# Editing a nanobody against ribosomal protein S18-alanine N-acetyltransferase

The target is ribosomal protein S18-alanine N-acetyltransferase from an Acidimicrobiia bacterium.

Target sequence: MAAPAVTVEIRPLTADDLDAVLAVEETSFVEPWSAGLFTAELAQPSRAYVAAIEDGRLCGYGGLMIVGEEATIVTLAVAPGRRQRGIASRLMVALIDQARARAVRHLTLEVRESNEAARLLYEKFGFEEAGVRKGYYRTEDAVVMWAVDIDSVDYERTVQAIRQEAT

Starting nanobody (VHH), numbered sequentially along the chain: QVQLVESGGGLVQAEGSLRLSCLVSGDIPDTYTMGWYRQAPGKQREFVARIGIGGTINYADSVRGRFTISKDNSKKTLYLQMGSLQPEDTAVYYCRLLSYGLYWGQGTQVTVSS

The predicted pose of the binder on its target:
Amino acid sequence: MAAPAVTVEIRPLTADDLDAVLAVEETSFVEPWSAGLFTAELAQPSRAYVAAIEDGRLCGYGGLMIVGEEATIVTLAVAPGRRQRGIASRLMVALIDQARARAVRHLTLEVRESNEAARLLYEKFGFEEAGVRKGYYRTEDAVVMWAVDIDSVDYERTVQAIRQEAT
Amino acid sequence: QVQLVESGGGLVQAEGSLRLSCLVSGDIPDTYTMGWYRQAPGKQREFVARIGIGGTINYADSVRGRFTISKDNSKKTLYLQMGSLQPEDTAVYYCRLLSYGLYWGQGTQVTVSS
């Protein structure tokens, strides 16, 4: 029997979320971001951060850095016990919506070569692998990925199909 | 840094053919992908075709079966063979390279008369 549906809310990340964000950082990354770094990020007008909230608790977050018509997804994290429940996809939809609302046309990101789950997620969102940065992470290479023309009608269809799967 | 120069555009009658070329020069990245996009007057730029990492080829639905993308690594040239051209294919065609950055050529005009 399935448990009752658990509602996940996606909303802007604020300074009030920082303790919860740092808790996820500590469990998710070898080199977690500091409170100071996140505080500085939230103060920048070029940034857009979102939080995923489940049962009143932060379970994931993501962020953009926007420069002109391009943006970089600078972080995307879901708490370890909450993965494979569509939370990352909902965070991606929210980041794409934020990017498009601010006239971004192209998204890019870097991802560990070994992170197959993330690479498959990004491919679902129309990112293509385009380059490799040797030794970008201390122990491995980064794959550079791009989603080009995210403001197109064709891209909107892709996002809408994914959005419908989450409902 | 990297430079992309398209050629082969022109005026052609409906049902005709053209072959576009894109010469890649300059500081070419170690890894990259290439593709073709087009922009008709008053419309958004749209994807046409690409060759991805590992040689995987993708086409937009509107051109599948009529256009063929290929490359010649020895000549550093990307091609787009366009057949069964229709007036709706009229656009400026852009060569694109993706790597650490996103690079566009200046474009070549293709005009298909009815």

All structures and the effects of all edits are computed predictions, not measurements.

## Tyr100Glu + Leu102Ile

Both edits fall in the binder's CDR3. Tyr100 lies against target Arg133 and Val144 and hydrogen-bonds to the backbone of target Val132, while Leu102 rests on target His106 and Trp146. Relative to the starting design, the pair is predicted to favor complex formation, and this design becomes the current lead.

Glu100 gives up the Val132 and Val144 contacts but stays against Arg133 and forms a salt bridge with it. Ile102 keeps both of leucine's partners and also reaches target Val148. The charge pairing, the extra hydrophobic contact or both could account for the gain.

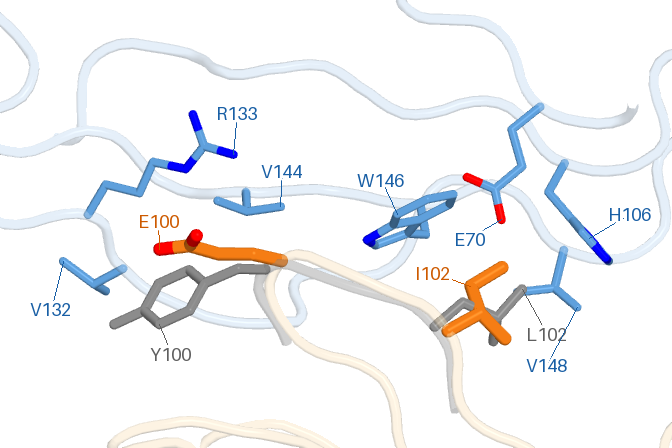
Tyr100Glu + Leu102Ile near target His106, Arg133, Trp146 and Val148, with old side chains in gray, new ones in orange and target residues in blue. The close-ups each come from a single predicted structure, whose polar contacts are dashed; the text follows the consensus of the predictions, so the two can differ.

## Thr33Tyr + Ser99Asn

Binder Thr33, in CDR1, sits on target Ala130, and Ser99, in CDR3, hydrogen-bonds through its backbone to target Trp146. Modelled with the target, the variant appears to be a far weaker binder than the current lead and is dropped.

No reliable placement emerges, so the new contacts are unknown. Both replacements are larger and may crowd a close-fitting region, but their effects cannot be separated.

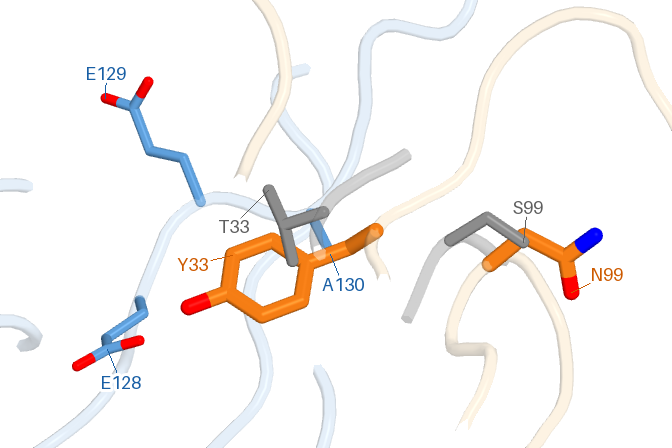
Thr33Tyr + Ser99Asn with target Glu128, Glu129 and Ala130.

## Ile53Lys + Leu98Lys

In the current lead, CDR2 residue Ile53 contacts target Glu129 and Ala130, and CDR3 residue Leu98 nestles among target Glu128, Ala130, Trp146 and Val148. The prediction is that the variant binds much less strongly, so neither edit is kept.

The complex is too uncertain to inspect. Although target glutamates are nearby, Lys98 would bring a charge into a largely nonpolar patch, where shedding its water is probably costly. Lys53 may also contribute.

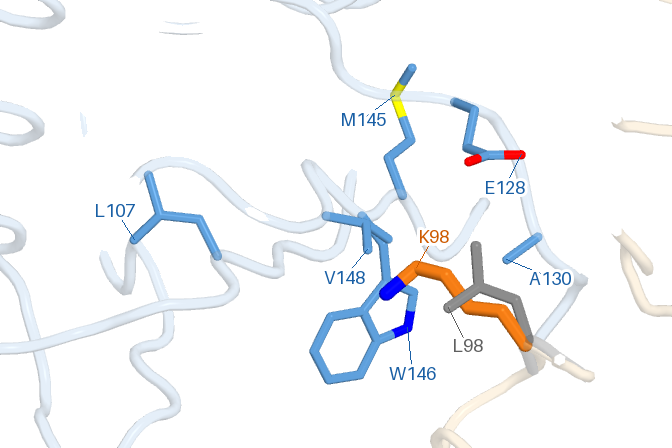
Leu98Lys laid onto the earlier design's pose, among target Glu128, Ala130, Trp146 and Val148.

## Thr33Ser

This edit removes a methyl group from binder Thr33, which rests on target Ala130. Its computed effect on binding is about neutral, and the current lead keeps threonine.

Ser33 still contacts Ala130, which suggests that the methyl group contributes little.

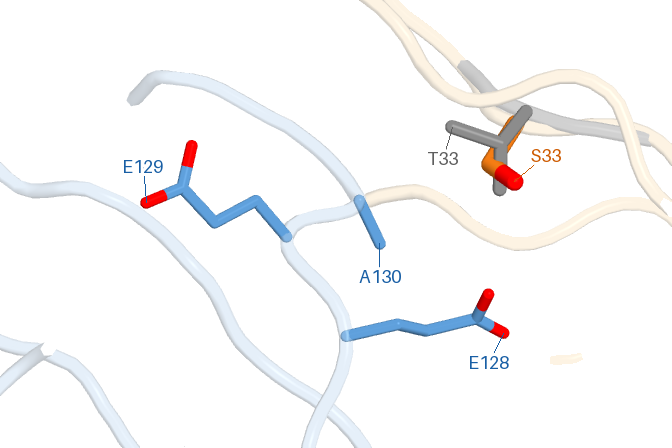
Thr33Ser beside target Glu128, Glu129 and Ala130.

## Ile53Asn + Arg96Lys

Binder Ile53 lies on target Glu129 and Ala130, and Arg96, in CDR3, forms a salt bridge with target Glu128. Against the current lead, the prediction classes this pair as strongly affinity-reducing, and it is set aside.

The nanobody finds no dependable position on the target. Asparagine puts a polar amide where a hydrocarbon side chain packed, and lysine keeps arginine's charge with a different reach and shape. Either change could be responsible.

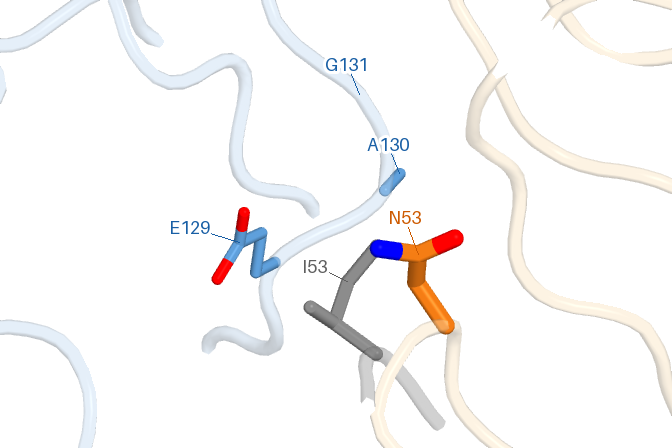
Ile53Asn with target Glu129, Ala130 and Gly131.

## Arg50Val

Binder Arg50, in CDR2, lies against target Glu128 and makes a salt bridge with it. Relative to the current lead, Arg50Val is predicted to disfavor complex formation, so arginine stays.

Val50 only grazes Glu128. A short, uncharged side chain can replace neither the ion pair nor the packing, which likely explains the loss.

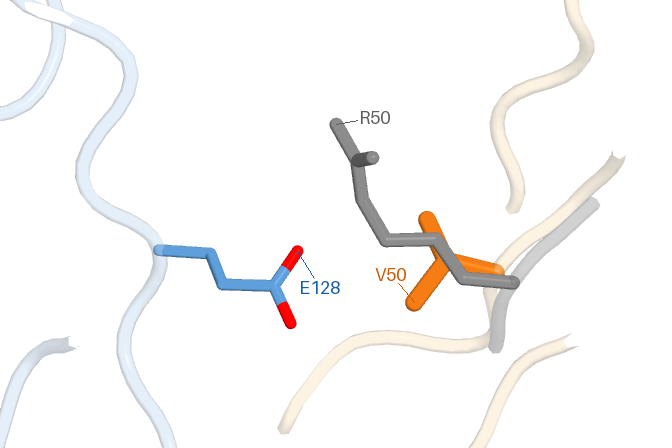
Arg50Val and target Glu128.

## Leu98Phe

This edit puts an aromatic ring in place of binder Leu98, which contacts target Glu128, Ala130, Trp146 and Val148. The modelled variant is seemingly a much weaker binder than the current lead and is discarded.

There is no trustworthy structure from which to read contacts. Phenylalanine is also hydrophobic, so the likely difficulty is fitting a larger, flat ring into the space that leucine occupies.

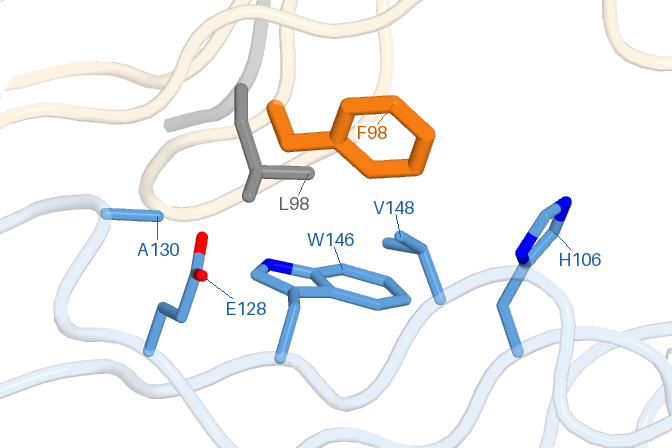
Leu98Phe among target His106, Glu128, Ala130, Trp146 and Val148.

## Glu100Asp

Binder Glu100 packs against target Arg133 and pairs with its charge. Aspartate carries the same charge on a side chain one methylene shorter. The variant is expected to bind less strongly than the current lead, which retains glutamate.

Asp100 makes no salt bridge and only brushes target Arg133 and Trp146. Binder framework residue Tyr37 also loses its contact with target Val148. The acid at this position apparently needs enough length to reach its partner.

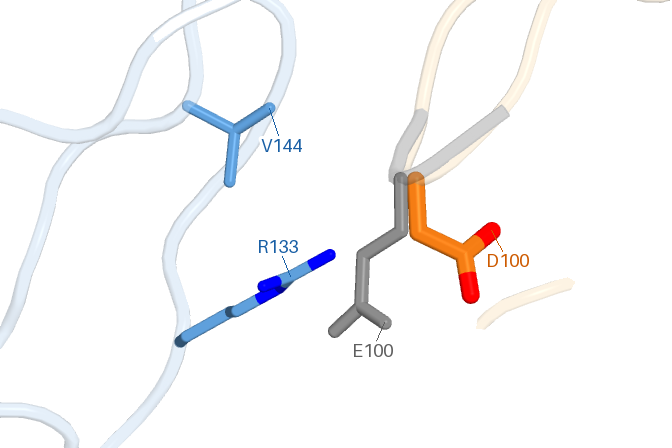
Glu100Asp near target Arg133 and Val144.

## Ser99Pro

This design changes binder Ser99, whose backbone hydrogen-bonds to target Trp146. The predicted effect on binding is severely detrimental, and the current lead stands.

No credible bound arrangement is found. Proline restricts the backbone and lacks an amide hydrogen, so it may prevent CDR3 from taking the shape that fits the target.

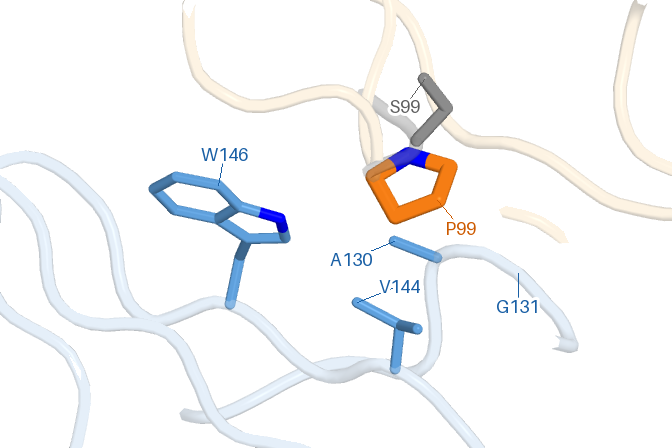
Ser99Pro with target Ala130, Gly131, Val144 and Trp146.

## Ser99Gly

Here binder Ser99, which meets target Trp146 through its backbone, loses its side chain altogether. The edit is computed to be sharply affinity-reducing compared with the current lead and is not carried forward.

Gly99 keeps the hydrogen bond, but contacts shift elsewhere. Binder Thr33 trades its packing on target Ala130 for a hydrogen bond to the backbone of target Glu129. Binder Tyr37 and Glu100 stop packing against target Val148 and Arg133, respectively. Since flexible glycine and rigid proline both fare badly, serine probably supports a particular loop conformation.

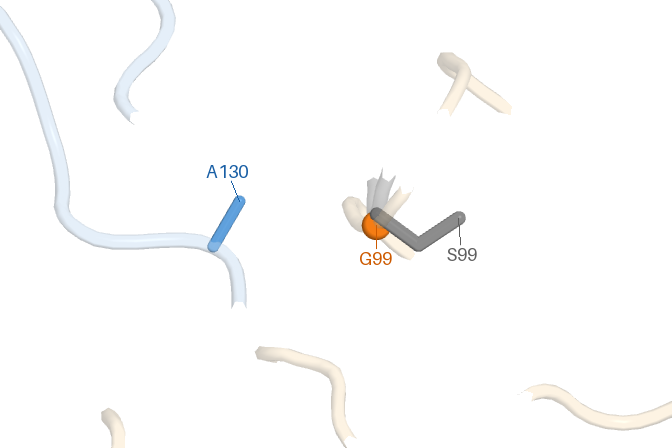
Ser99Gly beside target Ala130.

## Arg96Leu

Binder Arg96, like Arg50, forms a salt bridge with target Glu128, and this edit replaces it with a nonpolar residue. Relative to the current lead, Arg96Leu is predicted to favor complex formation, and the design takes over as the lead.

Leu96 gives up the salt bridge and makes only light contact with target Val148. Elsewhere, binder Ile102 gains a contact with target Glu70, binder Trp104 gains one with target His106, and binder Thr33 hydrogen-bonds to the backbone of target Glu129. Binder Leu98 comes away from Glu128.

With Arg50 available to pair with Glu128, a second arginine may be dispensable, and leucine may let the nearby hydrophobic residues settle better.

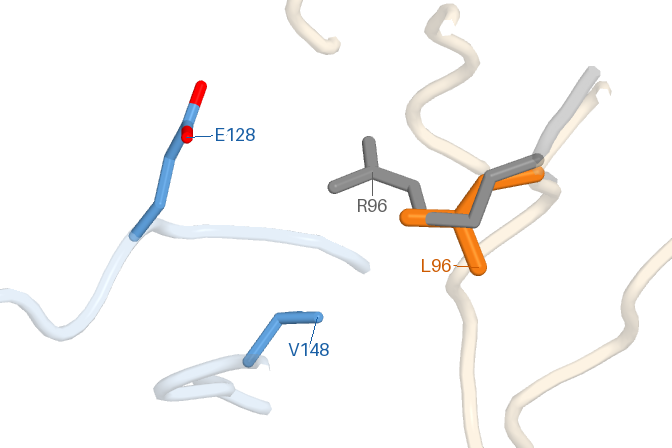
Arg96Leu with target Glu128 and Val148.

## Ile53Leu

In the current lead, binder Ile53 lies along target Glu129, Ala130 and Gly131. The leucine variant is predicted to bind more strongly and becomes the current lead.

Leu53 touches the same residues, and the hydrogen bond from binder Thr33 to target Glu129 disappears, so the contacts do not explain the gain. Moving the branch point away from the backbone may allow a more comfortable fit on this strand.

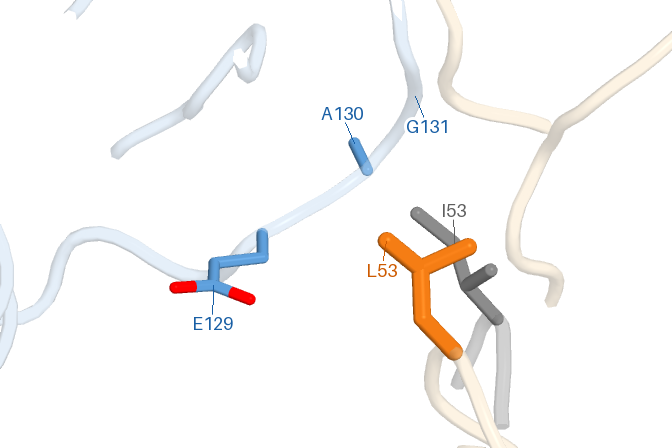
Ile53Leu along target Glu129, Ala130 and Gly131.

## Thr33Ile + Glu100Pro

Binder Thr33 rests on target Ala130, and binder Glu100 holds the salt bridge with target Arg133. In the modelled complex, the variant looks like a far weaker binder than the current lead, and both edits are dropped.

Ile33 contacts target Glu128 and Ala130, while Pro100 meets target Val144 and makes a backbone hydrogen bond to target Trp146. The salt bridge is gone, however. Binder Thr31 also loses target Gly131 and its hydrogen bond to the Val132 backbone, and binder Gln44 leaves target Ser152. These losses plausibly outweigh the new contacts, though neither edit can be blamed alone.

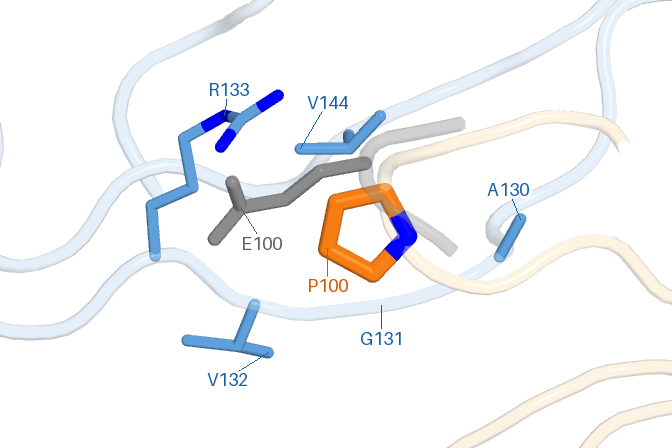
Glu100Pro near target Gly131, Val132, Arg133 and Val144.

## Thr33Ser with Leu53 and Leu96 in place

Binder Thr33 still sits on target Ala130, and serine now replaces it in the updated lead. The variant is expected to bind about as strongly as the current lead, which is unchanged.

Ser33 meets Ala130 through a hydrogen bond between the two backbones. The similar result in both backgrounds suggests that either small, hydroxyl-bearing residue suits the position.

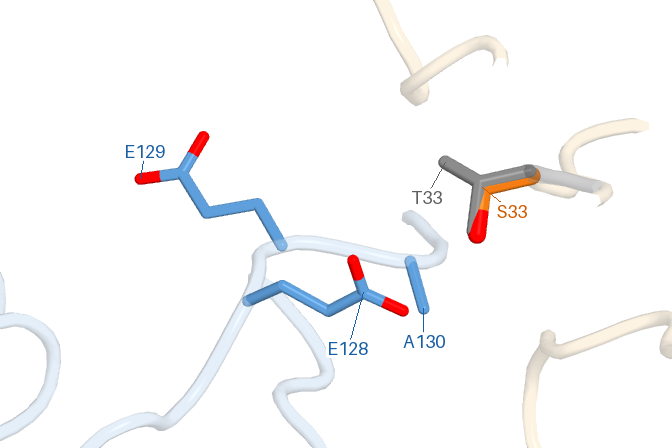
Thr33Ser next to target Glu128, Glu129 and Ala130.

## Tyr32Phe + Gly101Val

Binder Tyr32, in CDR1, only skims target Ala130, and Gly101, in CDR3, has similarly faint contact with target Trp146. The computed effect on binding is detrimental, so the current lead is retained.

Phe32 and Val101 remain just as marginal, and the contacts offer no explanation. Losing the tyrosine hydroxyl or glycine's backbone freedom might affect the shape of a loop.

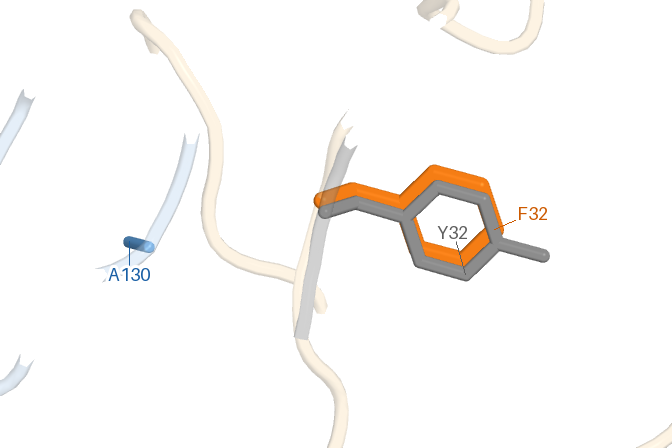
Tyr32Phe and target Ala130.

## Ile53Leu + Arg96Leu + Tyr100Glu + Leu102Ile

The best design overall carries these four edits. Its interface is modelled with confidence, and it is predicted to bind far better than the starting nanobody.

Final sequence: QVQLVESGGGLVQAEGSLRLSCLVSGDIPDTYTMGWYRQAPGKQREFVARIGLGGTINYADSVRGRFTISKDNSKKTLYLQMGSLQPEDTAVYYCLLLSEGIYWGQGTQVTVSS

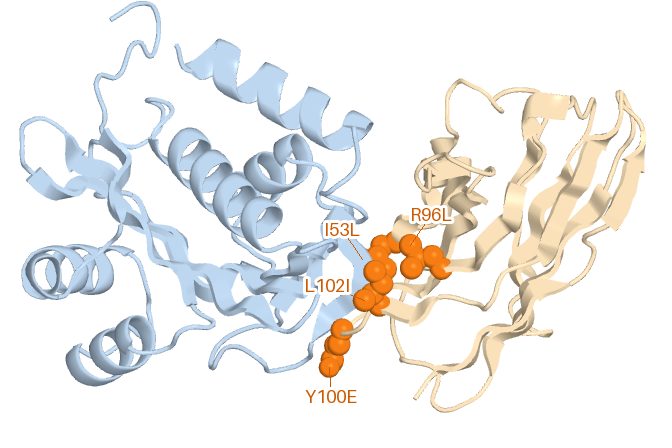
The final complex, with the target in pale blue, the binder in pale orange and the side chains that differ from the start as orange spheres.

## What the target wants from a binder

The predictions favor medium-sized aliphatic side chains over the target patch formed by His106, Ala130, Trp146 and Val148. In the final model, binder Leu96, Leu98 and Ile102 cover it, with framework Tyr37 and Trp104 joining them on Val148. Leucine is also preferred to isoleucine at binder position 53, against target Glu129 to Gly131.

Around this patch, the predictions favor charged side chains long enough to reach their partners: binder Arg50 for target Glu128, and binder Glu100 for target Arg133. Not every salt bridge is worth keeping, as leucine outperforms arginine at position 96. Serine is favored at 99, and threonine or serine at 33. Binder Thr31 and Gln44 hydrogen-bond to the target backbone and binder Arg45 pairs with target Asp149, but no edit tests these three.

The predictions argue against phenylalanine at binder position 98, proline or glycine at 99, valine at 50 and the shorter aspartate at 100. Larger residues at 33, polar or charged ones at 53, lysine at 98 and proline at 100 also look unfavorable, with less certainty because each appears only alongside another edit.